Researcher: The target is a BadM/Rrf2 family transcriptional regulator from Aminomonas paucivorans: MAHVMNLTETLSLAFHSMVYLAERRGPRPCSAREIGDHFGATEPLVTKTLQRLLRTGLIRSCKGPGGGYSLVVPPEEVSLLSIAEAVEGPLKSQGCALKGCNRPPCPVKGLVDAVTERVSQELASKTLAELVECFHGEEETATECTLKHRRRRKKAA

The starting design is a 65-residue minibinder: WIFYLQLIIALRAHKAETEEELEAAEEEAESLINLVFALTGESATSFKRWARRRFRRRRRRLRRQ

Structure prediction before any mutation:
């Protein structure tokens, strides 16, 4: 099935939110507002994103004072593919973007399938724990948007 | 597709623990970049420049030990 959801912002937020929750693995859940304030995203977008992640069983919501969201599954057991699919649905359903092409032996479709398979395999083989370590060791460069939005540090020198 | 590619490259560069592993990761990244950008029809030049900086930074870290 083709998917209408191709929101890069939502996808980026999902991965960043999962990293955020993994870094704060403890008894305290994190609110959607807290996550939104940290990444500069609107609370409705964060909430929508987290609700998709809830459906996977990777996180849970907690009620009451100090309620919010917390990671349920150990980061080393969370594949990056599961996060991507929570947002976009199965990646293998992303076929050729050219809707009008109906030639069965299509070289372009073959290329699309190869790219999709390779990307899916890469995401399935990597874990949230690995992503957390990557972000920790390269905080300012792992989030390239941060460098483009946060030039204050270099100009202050 | 670009977001996934950036994520995969960053993870592969970070995971490499030797210069040999880093070179292998860089070669695989180049192959994947060429494949993805062949699909989009866009020039990979800026993206390859970004990727090369990433691997260069990791290489420097490995050499510091």
């Amino acid at each position: 099935m083709a998917h209408v959801m191709n929101l890069t912002e939502t996808l980026s937020l999902a991965f960043h939110s999962m990293v955020y929750l993994a870094e704060r693995r403890g008894p305290r859940p994190c609110s959607a507002r807290e996550i939104g304030d940290h990444f500069g995203a609107t609370e409705p977008l964060v909430t929508k994103t987290l609700q998709r992640l809830l459906r996977t069983g990777l996180i849970r919501s907690c009620k009451g004072p100090g309620g919010g969201y917390s990671l349920v599954v150990p980061p080393e057991e969370v594949s990056l593919l599961s996060i991507a699919e929570a947002v976009e649905g199965p990646l293998k359903s992303q076929g050729c973007a050219l809707k009008g092409c109906n030639r069965p032996p299509c070289p372009v479709k073959g290329l699309v399938d190869a790219v999709t398979e390779r990307v899916s395999q890469e995401l399935a083989s990597k874990t949230l724990a690995e992503l957390v370590e990557c972000f920790h060791g390269e905080e300012e460069t792992a989030t390239e948007c941060t460098l483009k939005h946060r030039r204050r540090r270099k100009k202050a020198a | 597709w670009i977001f996934y590619l950036q994520l995969i490259i960053a993870l592969r560069a970070h995971k490499a623990e030797t210069e040999e592993e880093l070179e292998a990761a860089e070669e695989e990244a180049e192959s994947l970049i060429n494949l993805v950008f062949a699909l989009t029809g866009e020039s990979a030049t800026s993206f390859k420049r970004w990727a090369r900086r990433r691997f260069r930074r990791r290489r420097r870290r490995l050499r510091r030990q």

How does it sit?

Modeller: Binder helix 1 lays Phe3, Tyr4, Leu7, Ile8 and Leu11 across a largely hydrophobic target surface including Phe15, Val119 and Leu131. Helix 2 covers the target's Leu111 and Val115, and helix 3 arginines pair with its Glu138. All structures and binding effects here are computed, not measured.

Researcher: What does Ala10→Asp + Arg12→Tyr do in helix 1?

Modeller: Predicted binding stays about level. Tyr12 escapes repulsion from the target's Arg118 and Lys126 but trades a salt bridge to its Glu122 for a hydrogen bond, changes that may cancel. Asp10, like alanine, only grazes target Cys134.

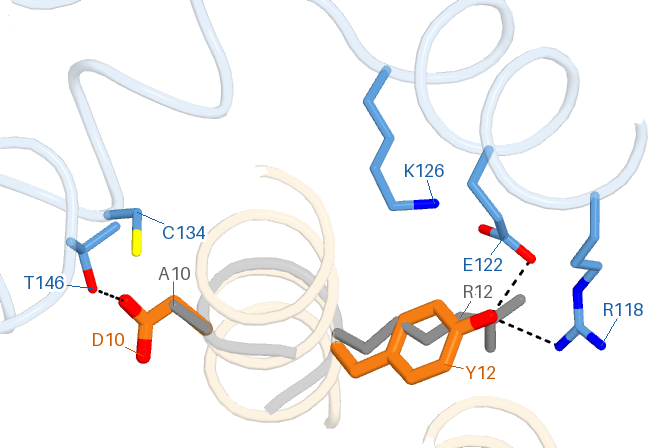
Arg12→Tyr and Ala10→Asp near Arg118, Glu122, Lys126 and Cys134, with old side chains gray, new ones orange and target residues blue. Here and below, any dashes link polar atoms that lie close in one sampled model; the text counts only contacts that most of the models share.

Researcher: And Leu7→Glu + Leu11→Ile + His14→Phe, in the same helix?

Modeller: This is predicted to weaken binding, and no reliable placement emerges. Leu7 lies against the target's Phe15, Leu80 and Leu131, where a carboxylate is probably costly, though the other swaps may contribute.

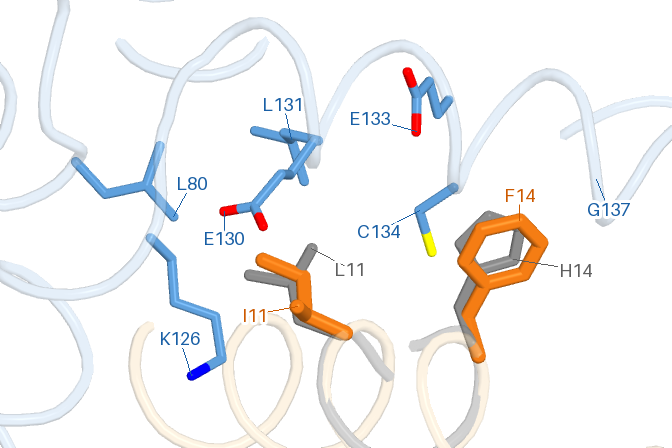
Leu11→Ile and His14→Phe near target Leu131, Glu133 and Cys134.

Researcher: What about Gln6→Arg + His14→Arg + Trp50→Phe?

Modeller: Binding is predicted to change little. Position 6 stays free of steady contacts, Arg14 keeps target Cys134 but loses Glu133, and Phe50 in helix 3 gives up target Glu144. Those lost contacts appear dispensable.

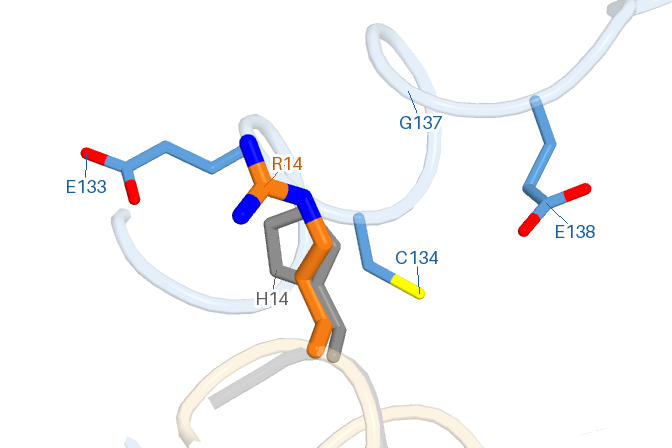
His14→Arg beside target Glu133 and Cys134.

Researcher: How does Leu7→Lys + Leu35→Lys + Arg57→Lys fare?

Modeller: It is predicted to weaken binding, leaving the arrangement uncertain. Charges replace both Leu7 and helix 2's Leu35, which covers the target's Leu111, Ala114 and Val115. Either lysine could be poorly suited to such nonpolar surroundings.

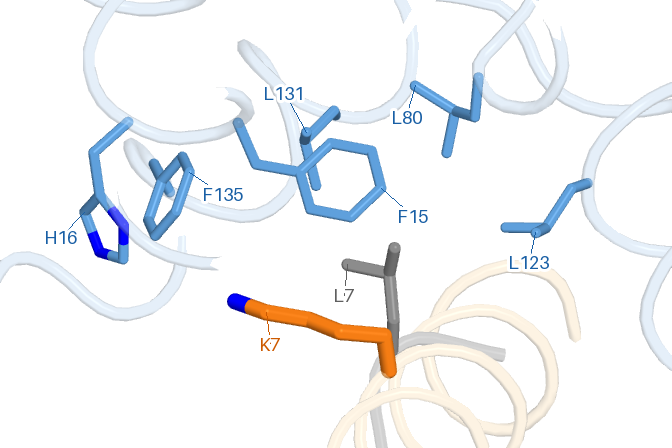
Leu7→Lys among target Phe15, Leu80 and Leu131.

Researcher: Take Tyr4→Leu + Ile8→His + Glu28→Asp + Arg61→Ser.

Modeller: Together they are predicted to weaken binding, with no dependable docking. Leucine cannot make Tyr4's hydrogen bond to target Glu88, histidine brings polarity beside target Val119, and serine cannot form Arg61's salt bridge to Glu138. Any of these could matter.

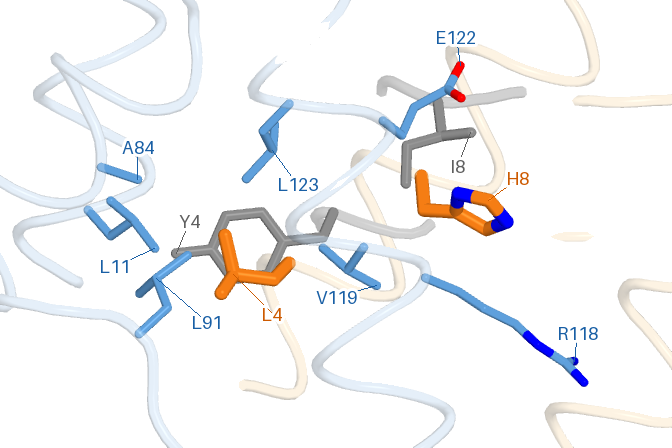
Tyr4→Leu and Ile8→His near target Leu11, Val119 and Leu123.

Researcher: What comes of Ala10→Met + Leu11→Val + Arg12→Ser + Glu28→Asp?

Modeller: The set is predicted to strengthen binding and becomes the incumbent. Met10 reaches the target's Cys134, Phe135 and Cys145, while the smaller Val11 retains Lys126 and Leu131. Ser12 hydrogen-bonds to target Lys126, and helix 2's Asp28 makes a backbone hydrogen bond with target Arg118. Added nonpolar contact and reduced repulsion plausibly help, but no swap is isolated.

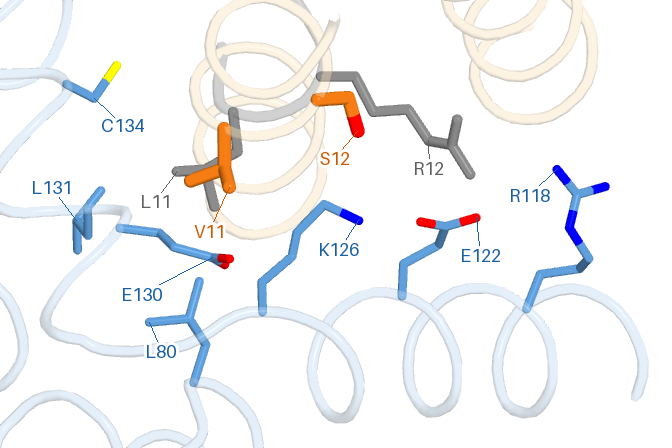
Leu11→Val and Arg12→Ser near target Glu122, Lys126 and Leu131.

Researcher: From there, Phe3→Ile + Arg57→Tyr?

Modeller: The prediction is essentially unchanged binding. Ile3 keeps the target's Leu11 and Ser12, exchanging its Phe15 for Thr8, so a ring seems optional here. Tyr57 in helix 3 merely brushes the target.

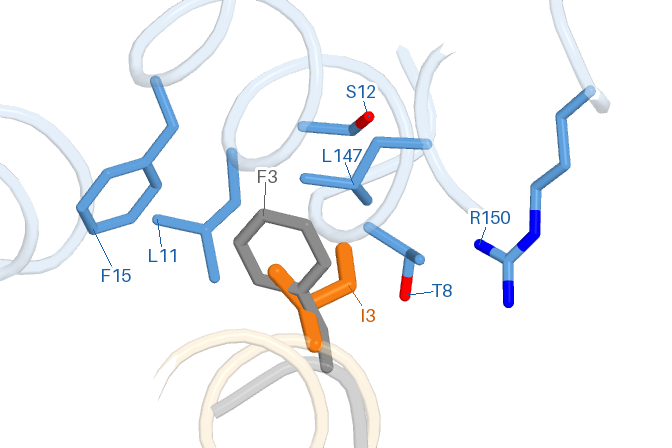
Phe3→Ile beside target Thr8, Leu11, Ser12 and Phe15.

Researcher: And Phe3→Val + Val11→Phe + Ala38→Lys?

Modeller: These are predicted to weaken binding, and the model cannot settle on a pose. Phenylalanine may crowd Val11's spot by target Lys126 and Leu131, while Lys38 puts charge near target Leu111.

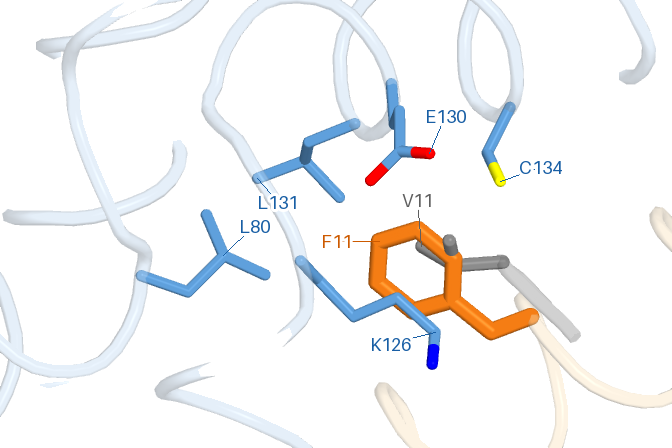
Val11→Phe near target Lys126 and Leu131.

Researcher: What of Tyr4→Trp + Val11→Tyr + Thr40→Arg + Arg54→Ala?

Modeller: That is predicted to weaken binding greatly, with no trustworthy pose. Tyr4 nestles among the target's Leu11, Ala84, Leu91, Val119 and Leu123, so larger rings there and at binder position 11 may not fit. Thr40 and Arg54 have little contact to lose.

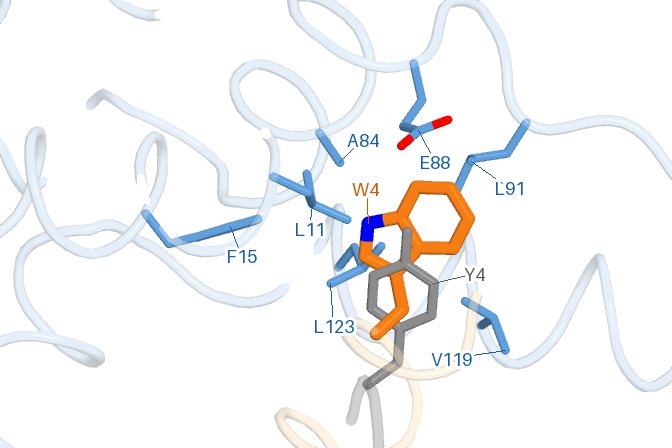
Tyr4→Trp among target Leu11, Ala84, Glu88 and Val119.

Researcher: How about Phe3→Ala + Val36→Met?

Modeller: The pair is predicted to weaken binding. Ala3 loses the target's Leu11, Ser12 and Phe15, only skimming Thr8, while position 36 in helix 2 still grazes target Val115. Lost packing is the likelier cause.

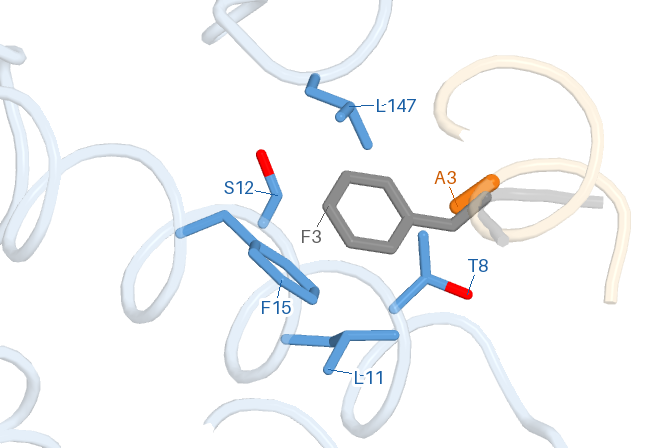
Phe3→Ala near target Thr8, Leu11 and Phe15.

Researcher: And Phe3→Asn + Gln6→Met?

Modeller: Predicted binding holds roughly steady. Asn3 only brushes the target's Thr8 and Leu11, and Met6 finds no lasting partner. The contacts don't explain why this variant fares better than the alanine one.

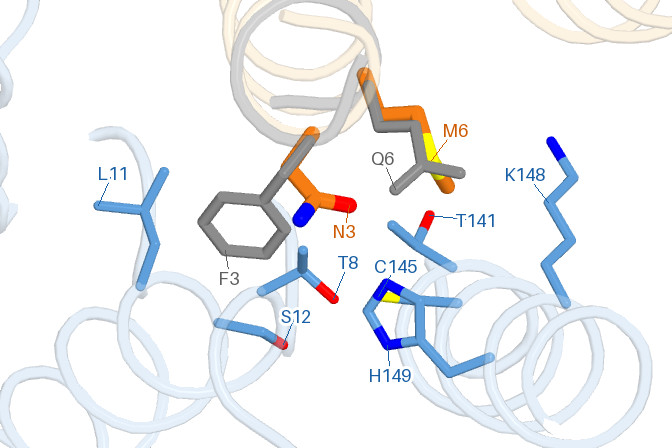
Phe3→Asn and Gln6→Met with target Thr8, Leu11 and Cys145.

Researcher: What happens with Trp1→Met + Gln6→Arg + His14→Lys?

Modeller: This variant is predicted to strengthen binding greatly and takes over as incumbent. At the binder's tip, Met1 keeps target Val119 but drops Val115 and Thr116. Arg6 grazes target Glu144, and Lys14 keeps Glu133 and Cys134. Positive charge near those glutamates may help, but Arg6 also appeared in a neutral variant, and the contacts don't explain so large a gain.

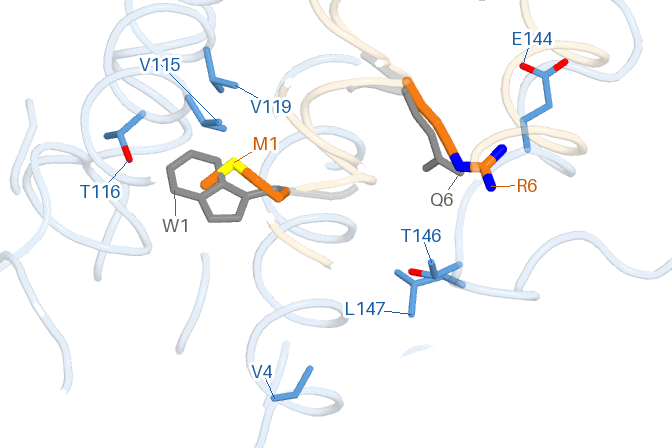
Trp1→Met and Gln6→Arg with target Val115, Val119 and Glu144.

Researcher: Now Phe3→Tyr + Tyr4→Val + Val11→Asn + Lys15→Arg?

Modeller: They are predicted to weaken binding sharply, and the placement becomes unreliable. Valine probably cannot fill Tyr4's pocket and cannot hydrogen-bond to target Glu88, while Asn11 sets a polar group against target Leu131.

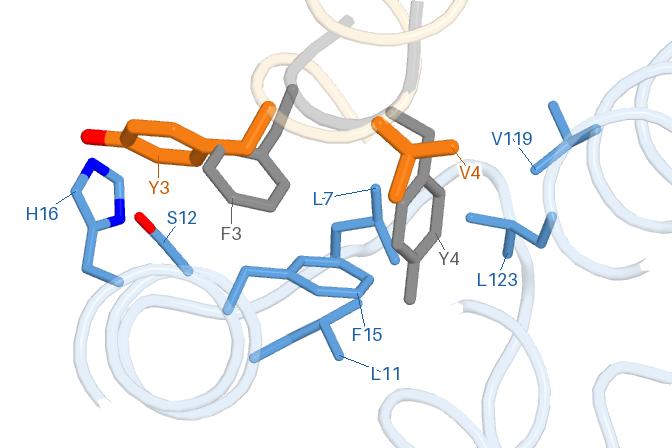
Tyr4→Val and Phe3→Tyr near target Leu11, Phe15 and Val119.

Researcher: And Phe3→Trp + Ile8→Glu + Lys15→Glu?

Modeller: These are predicted to weaken binding severely, without a credible pose. Ile8 touches the target's Val119, Glu122 and Leu123, and Lys15 pairs with its Glu130, so both new glutamates would probably face like charges. Trp3's share is unclear.

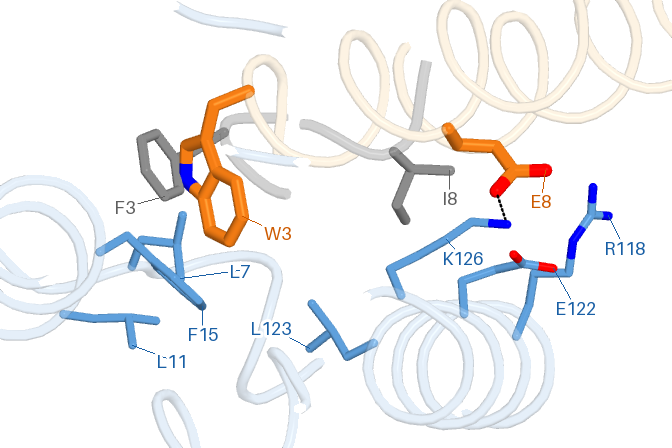
Phe3→Trp and Ile8→Glu near target Phe15, Glu122 and Leu123.

Researcher: What about Lys15→Arg + Leu39→Val?

Modeller: The two are predicted to strengthen binding, giving a new incumbent. Arg15 keeps the salt bridge to target Glu130 and adds a hydrogen bond to the backbone of target Ser125, despite nearing the positive Lys126. Val39 in helix 2 retains the target's Leu111, Val112 and Val115. The added bond may help, though Arg15 is never tried alone.

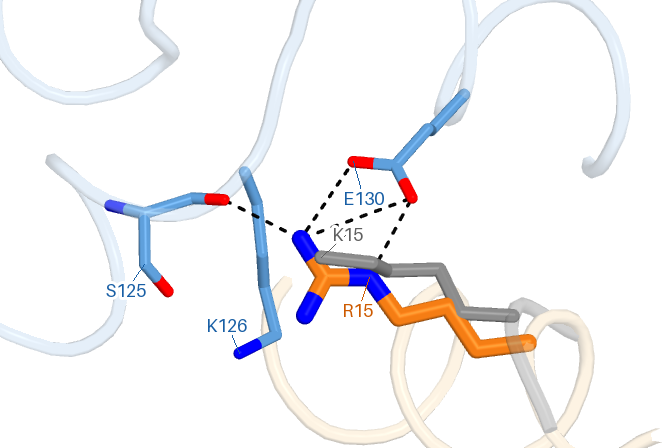
Lys15→Arg beside target Ser125, Lys126 and Glu130.

Researcher: And Leu7→Tyr + Ser12→Thr + Arg15→Leu + Val36→Phe?

Modeller: This is predicted to weaken binding substantially. Tyr7 adds the target's Leu131, Phe135 and a hydrogen bond to His16, Phe36 rests on target Val115, and Thr12 changes little. But Leu15 forfeits the Glu130 salt bridge and Ser125 bond. That loss, or crowding by the rings, may outweigh the new contacts.

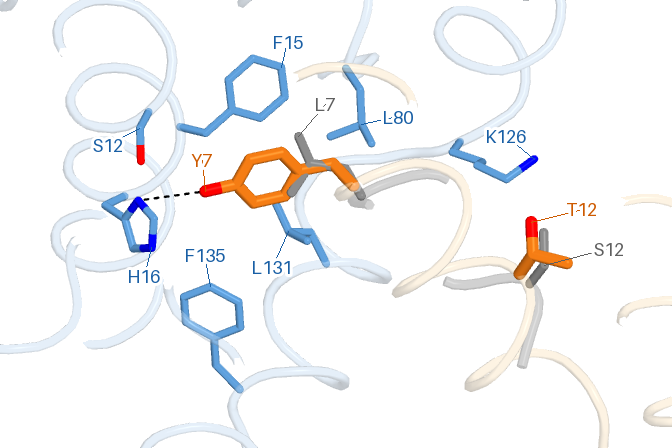
Leu7→Tyr and Ser12→Thr near target Phe15, His16, Lys126 and Phe135.

Researcher: Which design is best overall?

Modeller: The incumbent, carrying Trp1→Met + Gln6→Arg + Ala10→Met + Leu11→Val + Arg12→Ser + His14→Lys + Lys15→Arg + Glu28→Asp + Leu39→Val. It has a confidently modelled interface and is predicted to bind far more strongly than the start: MIFYLRLIIMVSAKRAETEEELEAAEEDAESLINLVFAVTGESATSFKRWARRRFRRRRRRLRRQ

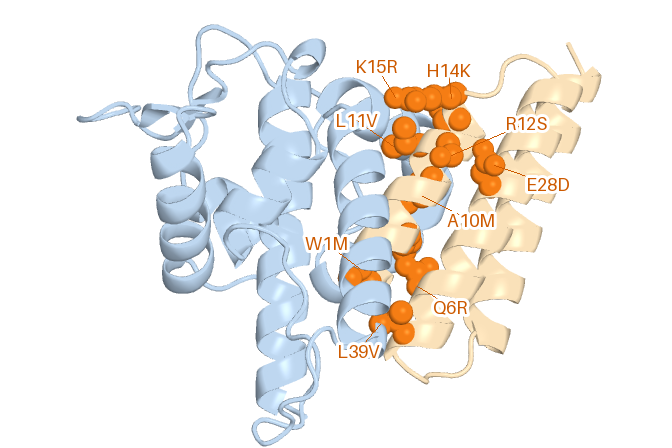
The final complex, with the target pale blue, the binder pale orange and changed side chains as orange spheres.

Researcher: So what does this target want from a binder?

Modeller: The predictions favor a hydrophobic face on helix 1: Tyr4 in its pocket, bonded to target Glu88, aliphatic residues at 7 and 8, methionine at 10 and a compact valine at 11. Beside that face they favor small, polar Ser12, Lys14 near target Glu133 and Arg15 paired with target Glu130. Helix 2 keeps nonpolar Val39 on the target's Leu111 and Val115, and helix 3 arginines meet its Glu138. Binder position 3 is fairly tolerant, though the alanine variant falls behind.

They disfavor replacing Tyr4, charges at 7, 8 or 35, aromatic rings at 11 and losing the positive charge at 15. Since every variant combines swaps, these single-position preferences remain inferences.